Mutating a minibinder against an SMI1/KNR4 family protein

The target was an SMI1/KNR4 family protein from Priestia.

Target sequence: MVYITSLGKKLSNQEINAFEIEHNLSLPFKYKQFMLENNGAIIEPSVFQISEDKGESVLSALFAIDRNLKRNVLEKYIFIYDGRIPEEFLPIGKDPGGNVICVNNDDHIYFWDHEEETSQPNDLNNMY

Starting binder, 89 residues: MTVEEIAEMMQGMTPRQRRRMFVKLIRKEIREVFGNDNDDFVADIIDKYYDEFYKLYKKFTRKMRKASTKEERVAVLEEMFDEVKEILQ

The predicted pose of the binder on its target:
């Protein structure tokens, strides 16, 4: 059973649209729908498999859009990883080691290893 | 790459690409100021000074939009690098 706890304040569509305009972003459709229901998240169980070769990791958090938060703030992590993660990916979460869970424009979920800095992150879409 | 080459390259970029380039330039400056190429260290510095760097990004973007000559664009970039150093002081 999956247990989700929102991190930030409830968002309206207008607030998400304002965020997109301010940051010149287009959030993928399913990710945006998730954010409307859960502005950032802690998810339990948090363990996920990266791949058979790389084993498992832990989802520390999915980032939030909230001016009052100091941790797990989406715009900050987009800024931190700009120019490191390939342009087609949006960072949406992290593990404890500084690796990134990201999503592409088609709502496909990937794992990006910060030490490998790969242009081809690991596809996680079969992990739900 | 020289400052002139960076300024000319940025002229052909979208707003998203300019933001990515700005952040790459900040990372480069952090590495030079601290003599540390570790990407986690650099990310921690950006995290620590995020508000200052974001304000600088907005100021830089405004000034680059108003710059009409190559010399003006180079001056804006040189000012940006100086301000990054000041933030890191």
């Amino acid at each position: 059973m999956v247990y989700i706890t929102s991190l930030g304040k409830k968002l309206s569509n207008q607030e998400i649209n304002a965020f997109e305009i301010e940051h010149n972003l287009s959030l993928p459709f399913k990710y945006k729908q998730f954010m409307l229901e859960n502005n950032g998240a802690i998810i339990e169980p948090s363990v996920f498999q990266i791949s058979e070769d790389k084993g498992e990791s832990v989802l520390s958090a999915l980032f939030a859009i909230d001016r009052n938060l100091k941790r797990n703030v989406l715009e900050k992590y987009i800024f931190i990883y700009d120019g490191r993660i390939p342009e087609e990916f949006l960072p949406i979460g992290k593990d404890p080691g500084g690796n990134v869970i990201c999503v592409n424009n088609d709502d496909h979920i990937y794992f990006w290893d910060h030490e490998e800095e790969t242009s081809q992150p690991n596809d996680l879409n079969n992990m739900y | 790459m020289t400052v002139e080459e960076i300024a000319e390259m940025m002229q052909g970029m979208t707003p998203r690409q300019r933001r990515r380039m700005f952040v790459k330039l900040i990372r480069k400056e952090i590495r030079e100021v601290f003599g540390n190429d570790n990407d986690d260290f650099v990310a921690d510095i950006i995290d620590k000074y995020y508000d200052e760097f974001y304000k600088l990004y907005k100021k830089f973007t405004r000034k680059m939009r108003k710059a009409s000559t190559k010399e003006e664009r180079v001056a804006v970039l040189e000012e940006m690098f100086d301000e990054v150093k000041e933030i890191l002081q």

All structures and binding outcomes here came from computation, and none was measured in an experiment.

Carrying D to N at position 39 and Y to K at position 54, both in helix 3, the binder improved in predicted binding over the starting design. D39 had sat near the target's E117, like charge against like, whereas neutral N39 hydrogen-bonded to it. Y54 had hydrogen-bonded to the target's E22 and rested against H23 and F79; K54 traded those contacts for a salt bridge with E75. Both mutations plausibly suited their acidic surroundings, though neither was tested alone. This variant became the template, the best design so far and the base for the next step.

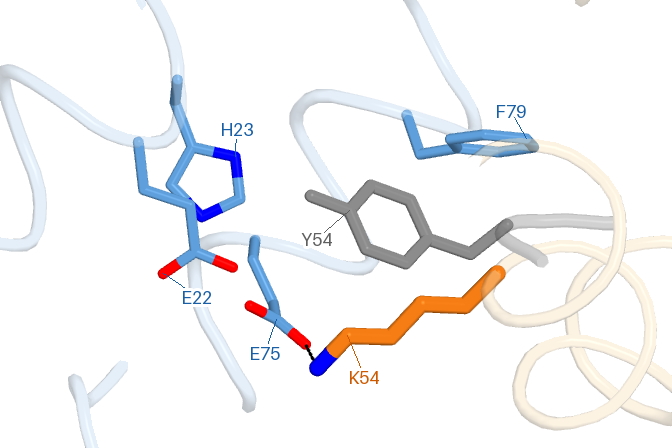
Y to K at position 54, with the old side chain in gray, the new one in orange and the target's E22, H23, E75 and F79 in blue. These views use one predicted model apiece and draw its polar contacts as dashes; a bond that most other predictions lack is treated as absent in the text.

In the next step, A to T at position 43 was predicted to strengthen binding greatly. The alanine, in helix 3, had only grazed the target's I80 and R84. Threonine lay against I80 and Y81 and hydrogen-bonded to R84. Its methyl and hydroxyl groups probably suited a spot that was partly hydrophobic and partly polar. T43 was kept in the template.

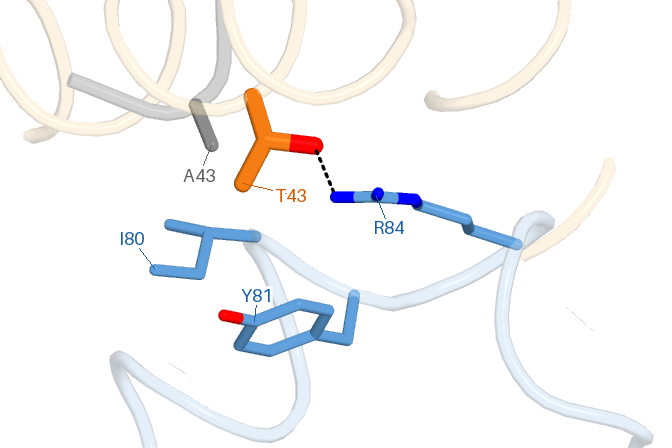
A to T at position 43, with the target's I80, Y81 and R84.

For Y to D at position 50 together with K to G at position 54, predicted binding was much lower. Y50 had covered the target's K76 and F79 and hydrogen-bonded to E75. D50 formed a salt bridge with K76 but lost the other partners, while G54 gave up the salt bridge to E75. The new charge pair apparently could not make up for that, and glycine may also have destabilized helix 3. The template stayed as it was.

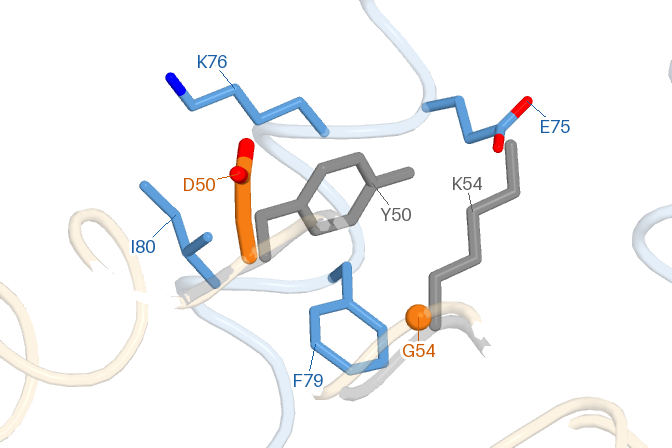
Y to D at position 50 and K to G at position 54, with the target's E75, K76, F79 and I80.

P to H at position 15, in helix 2, probably left the binder holding the target less tightly, according to the model. Proline and histidine both leaned on the target's N24, so the contacts did not explain the drop. P15 was retained.

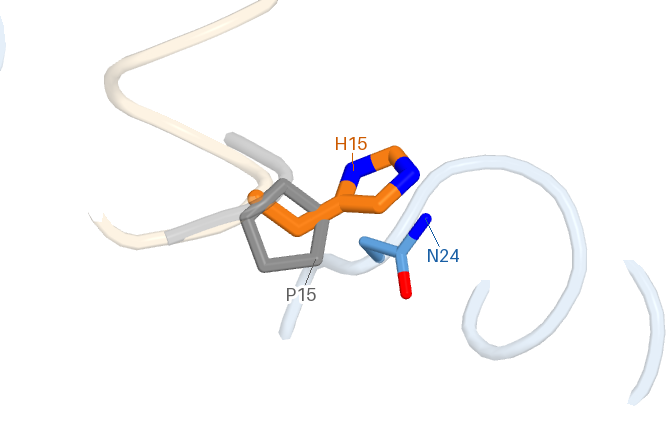
P to H at position 15, beside the target's N24.

Relative to the template, I to A at position 46 plus D to T at position 47 made a far poorer predicted binder. I46 had nestled against the target's F79 and I80, and D47 had touched I80 and formed a salt bridge with K76. Both replacements in helix 3 scarcely reached the target, and the binder's R27 lost its hydrogen bond to the backbone of the target's D82. Lost hydrophobic contact was a likely cause, but the pair could not be separated. Neither was kept.

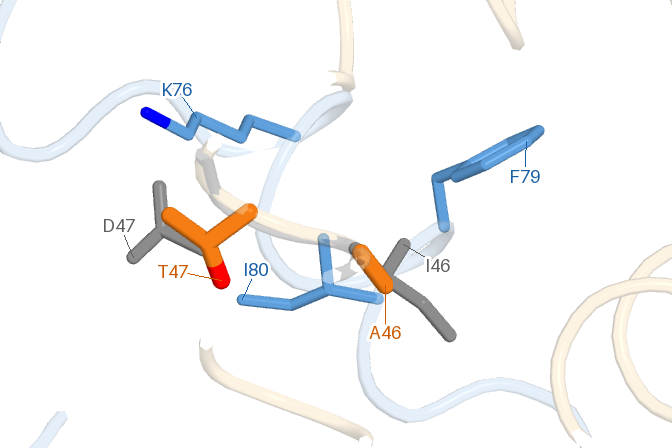
I to A at position 46 and D to T at position 47, with the target's K76, F79 and I80.

The next step tried R to I at position 18 with D to T at position 37, and binding dropped in the model. Position 18 in helix 2 and position 37 in a loop made no lasting contact with the target before or after, so the interface offered no explanation. Both mutations were discarded.

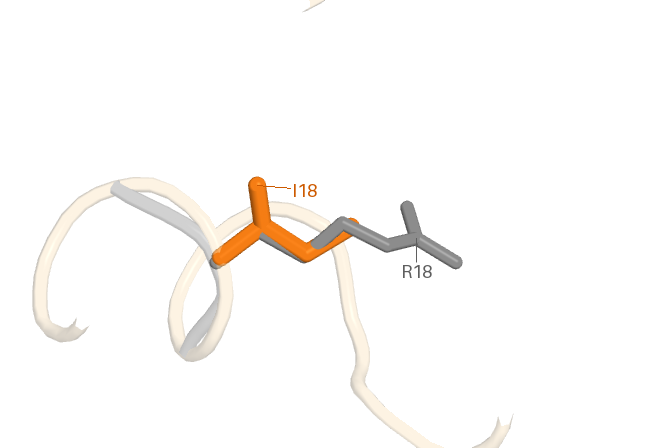
R to I at position 18, with no target residue close enough to draw.

Carrying R to H at position 20, the binder was impaired in predicted binding. From helix 2, R20 had stretched along a target loop, touching D82, G83 and E87, forming a salt bridge with D82 and hydrogen-bonding to the backbone of I85. Histidine hydrogen-bonded to D82 and the G83 backbone but no longer reached I85 or E87. Being shorter and mostly neutral, it was probably a weaker match for this acidic loop. R20 stayed.

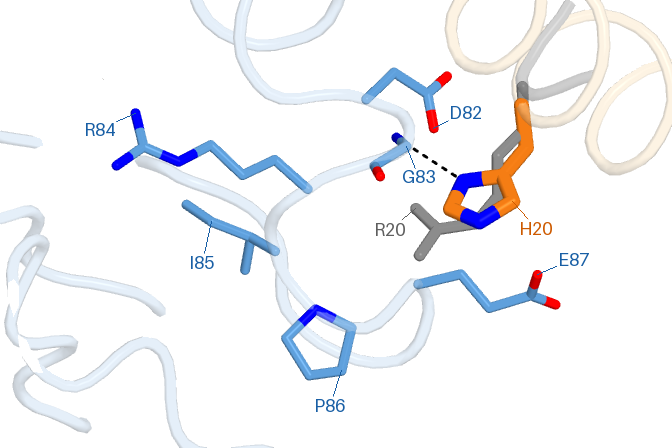
R to H at position 20, along the target loop from D82 to E87.

The combination of N to W at position 39 and D to W at position 47 was predicted to weaken binding severely. N39 had hydrogen-bonded to the target's R84 and E117, and D47 had met K76 and I80. The variant could not be placed reliably on the target, so its contacts were unknown. The tryptophans may have been too bulky for this face of helix 3, and the template was left alone.

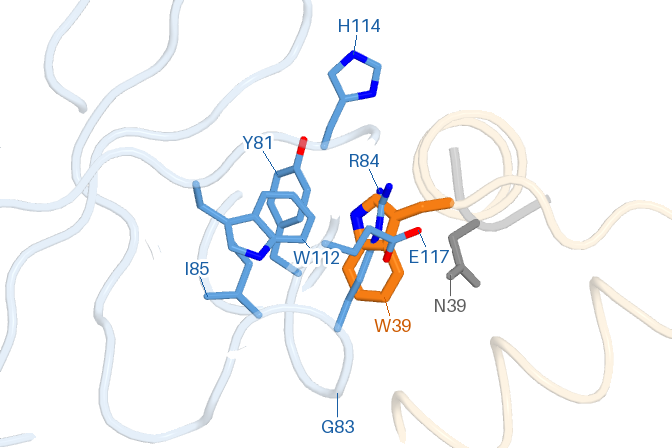
N to W at position 39, with the variant overlaid on the template's pose near the target's Y81, R84, H114 and E117.

For R to F at position 16, computed binding was lower. The arginine, in helix 2, had rested on the target's L25, while phenylalanine lay against E87 instead. An acidic side chain was probably a poor partner for a nonpolar ring, and the mutation was dropped.

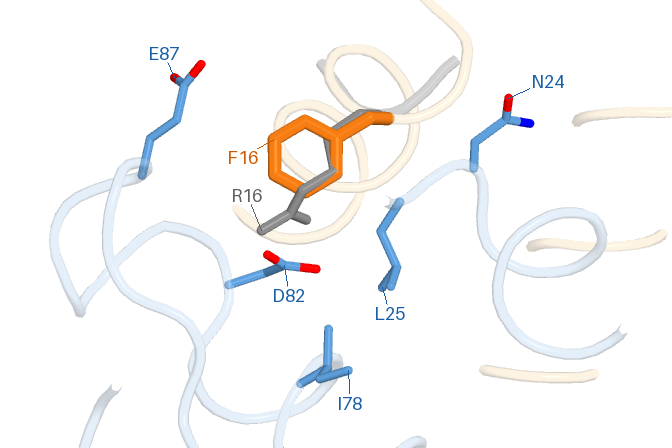
R to F at position 16, with the target's N24, L25, D82 and E87.

V to E at position 23 probably left the binder gripping the target much less tightly, going by the prediction. V23, in helix 2, had fitted against the target's F79 and D82. Glutamate still touched F79 but brought a negative charge close to D82. The binder's R19 also lost its salt bridge with D82 and its hydrogen bond to the target's H23 backbone, although R20 gained a salt bridge with E87. Charge repulsion was the likely problem, and V23 remained.

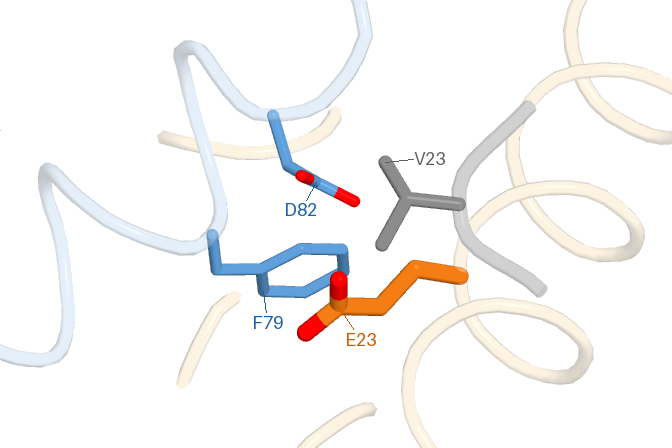
V to E at position 23, with the target's F79 and D82.

Relative to the template, D to A at position 47 made a better predicted binder. Alanine kept the contact with the target's I80 and gave up the salt bridge with K76, so the contacts alone did not account for the gain. Perhaps a small, helix-favoring residue sat more comfortably beside hydrophobic I80 than a carboxylate did. The result also suggested that losing this salt bridge had not been the main trouble when positions 46 and 47 changed together. A47 joined the template.

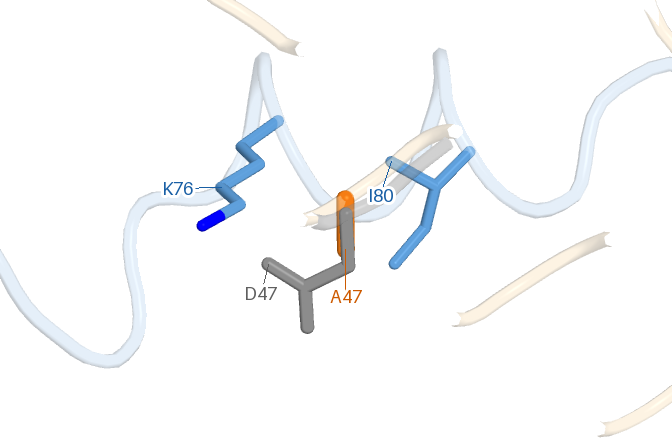
D to A at position 47, with the target's K76 and I80.

Next came T to A at position 43, and binding fell steeply in the model. This reversal removed the hydrogen bond to the target's R84 and most of the contact with I80 and Y81. The binder's R27 and N39 lost contact with R84 too, suggesting that threonine helped hold that arginine among its partners. T43 stayed.

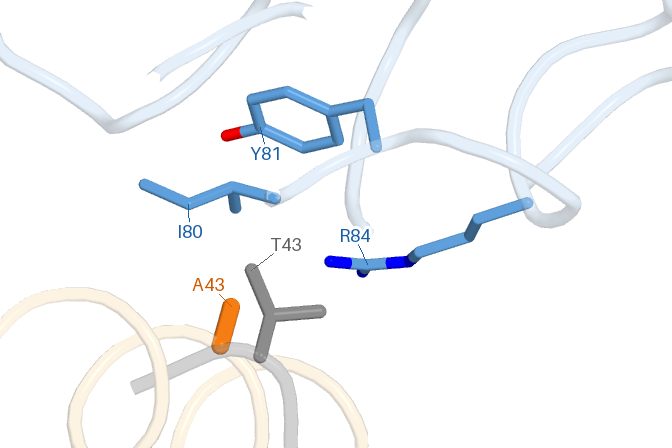
T to A at position 43, with the target's I80, Y81 and R84.

Carrying R to H at position 20 and Y to W at position 50, the binder lost ground in predicted binding. H20 managed a hydrogen bond to the target's D82 but none of arginine's other interactions. W50 preserved tyrosine's contacts with the target's K76 and F79 and also reached E75. Histidine alone had already hurt on the earlier template, so it may have explained this loss, leaving tryptophan's own effect unknown. Neither was carried forward.

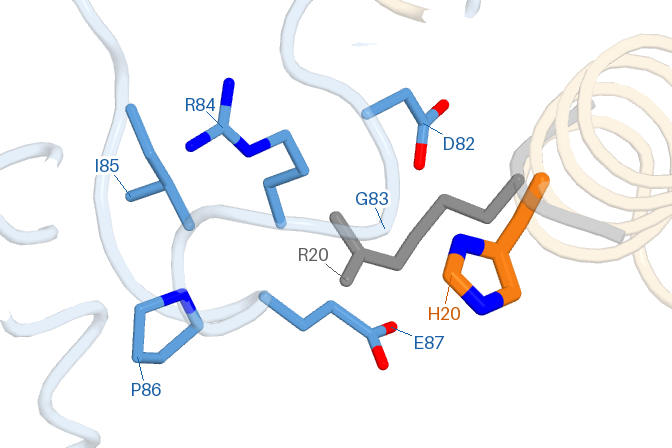
R to H at position 20, beside the target's D82, G83, I85 and E87.

I to V at position 6 was predicted to leave binding about the same. Neither side chain made a persistent contact with the target from helix 1, which fitted the neutral result of such a conservative swap. The template kept I6.

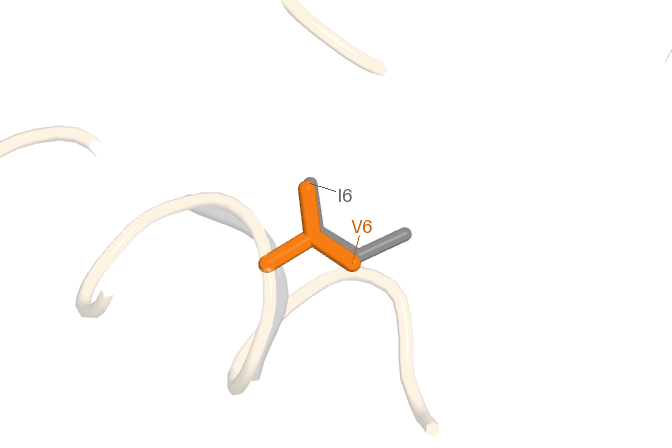
I to V at position 6, with no target residue near enough to show.

For I to Q at position 46 with K to N at position 54, modelled binding was far lower. Glutamine still touched the target's I80 but lost F79, and asparagine lost the salt bridge with E75. The binder's R19, R20 and R27 also lost hydrogen bonds to the target's backbone, hinting that the disturbance spread to helix 2. Either mutation could have been responsible, and both were rejected.

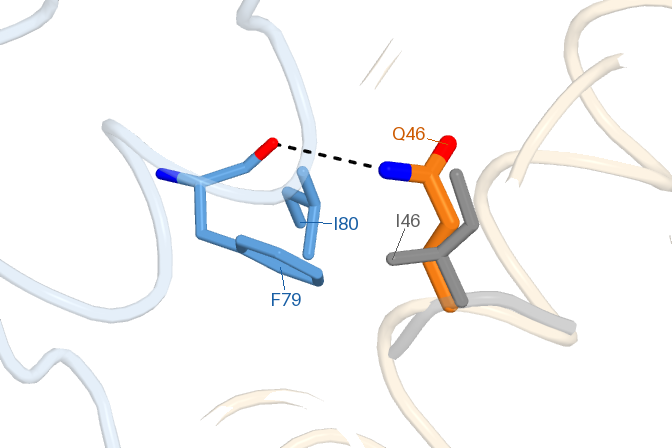
I to Q at position 46, with the target's F79 and I80.

Q to Y at position 17 plus R to L at position 20 probably loosened the binder's hold, by the model's estimate. Q17, in helix 2, had only brushed the target's E87, whereas tyrosine lay against it and formed a hydrogen bond. Leucine still touched the target's D82 and E87 but could supply neither the salt bridge with D82 nor the hydrogen bond to the I85 backbone. As with histidine, losing those arginine interactions was the likelier cause, though leucine was not tested alone. The template was unchanged.

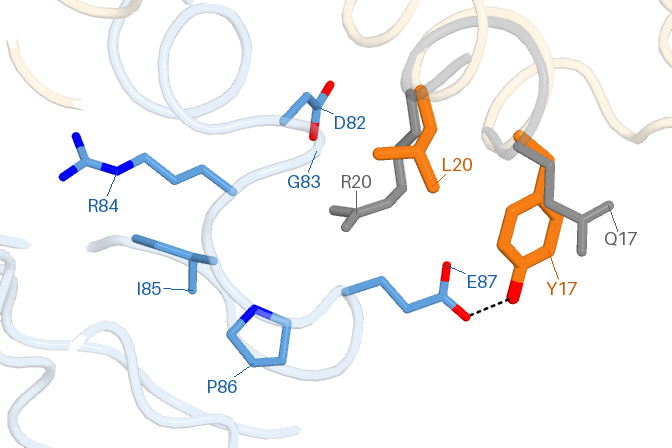
Q to Y at position 17 and R to L at position 20, along the target loop from D82 to E87.

Relative to the template, R to Q at position 27 with D to Q at position 40 made a much poorer predicted binder. R27, in helix 2, had hydrogen-bonded to the target's backbone at I80 and D82 and lain against R84; the shorter glutamine hardly reached them. In helix 3, Q40 kept aspartate's hydrogen bond to the target's H114 but lost its salt bridge with R84. Both losses probably mattered, in unknown proportion, and neither mutation was kept.

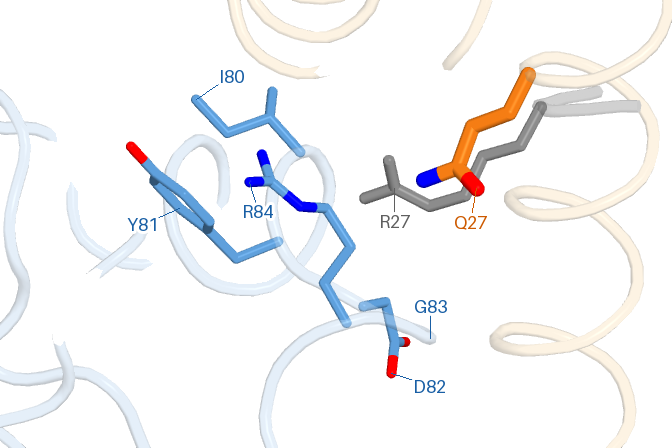
R to Q at position 27, with the target's I80, D82 and R84.

The best design overall carried D to N at position 39, A to T at position 43, D to A at position 47 and Y to K at position 54. It was predicted to bind far better than the starting design, with a confidently modelled interface.

Final binder: MTVEEIAEMMQGMTPRQRRRMFVKLIRKEIREVFGNDNNDFVTDIIAKYYDEFKKLYKKFTRKMRKASTKEERVAVLEEMFDEVKEILQ

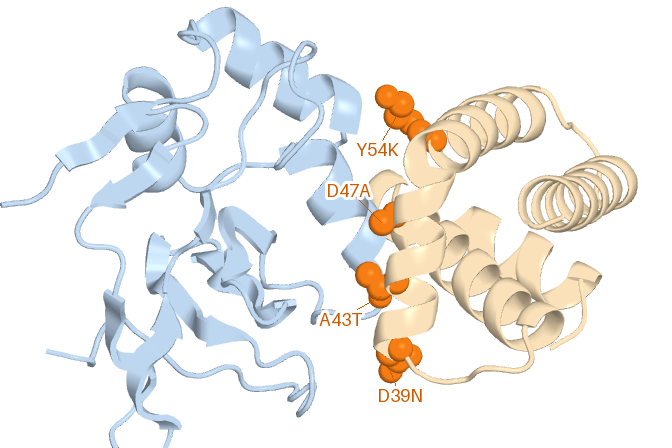
The whole final complex, with the target in pale blue, the binder in pale orange and the side chains that differ from the start as orange spheres.

Taken together, the predictions favored hydrophobic cover for the target's F79 and I80, supplied by the binder's F22, V23, I46, Y50 and F53, with a small alanine at position 47. Around the target's R84 they favored threonine at position 43, the best-supported choice, alongside a neutral hydrogen-bonding N39 and an acidic D40. The target's acidic residues and exposed backbone suited long, positive side chains: binder R19 and R20 at D82, R27 at the I80 and D82 backbone, and K54 at E75. Support for positions 27, 39, 40, 46, 50 and 54 came only from paired mutations, and positions 19, 22 and 53 were never varied.

The predictions argued against a negative charge at binder position 23, shorter replacements for R20, histidine at position 15, phenylalanine at position 16 and tryptophans at both 39 and 47. Variants that made position 46 small or polar also fared badly. Salt bridges with the target's K76 seemed dispensable, so the predictions favored preserving the contacts around F79, I80, D82 and R84 over pursuing that charge pair.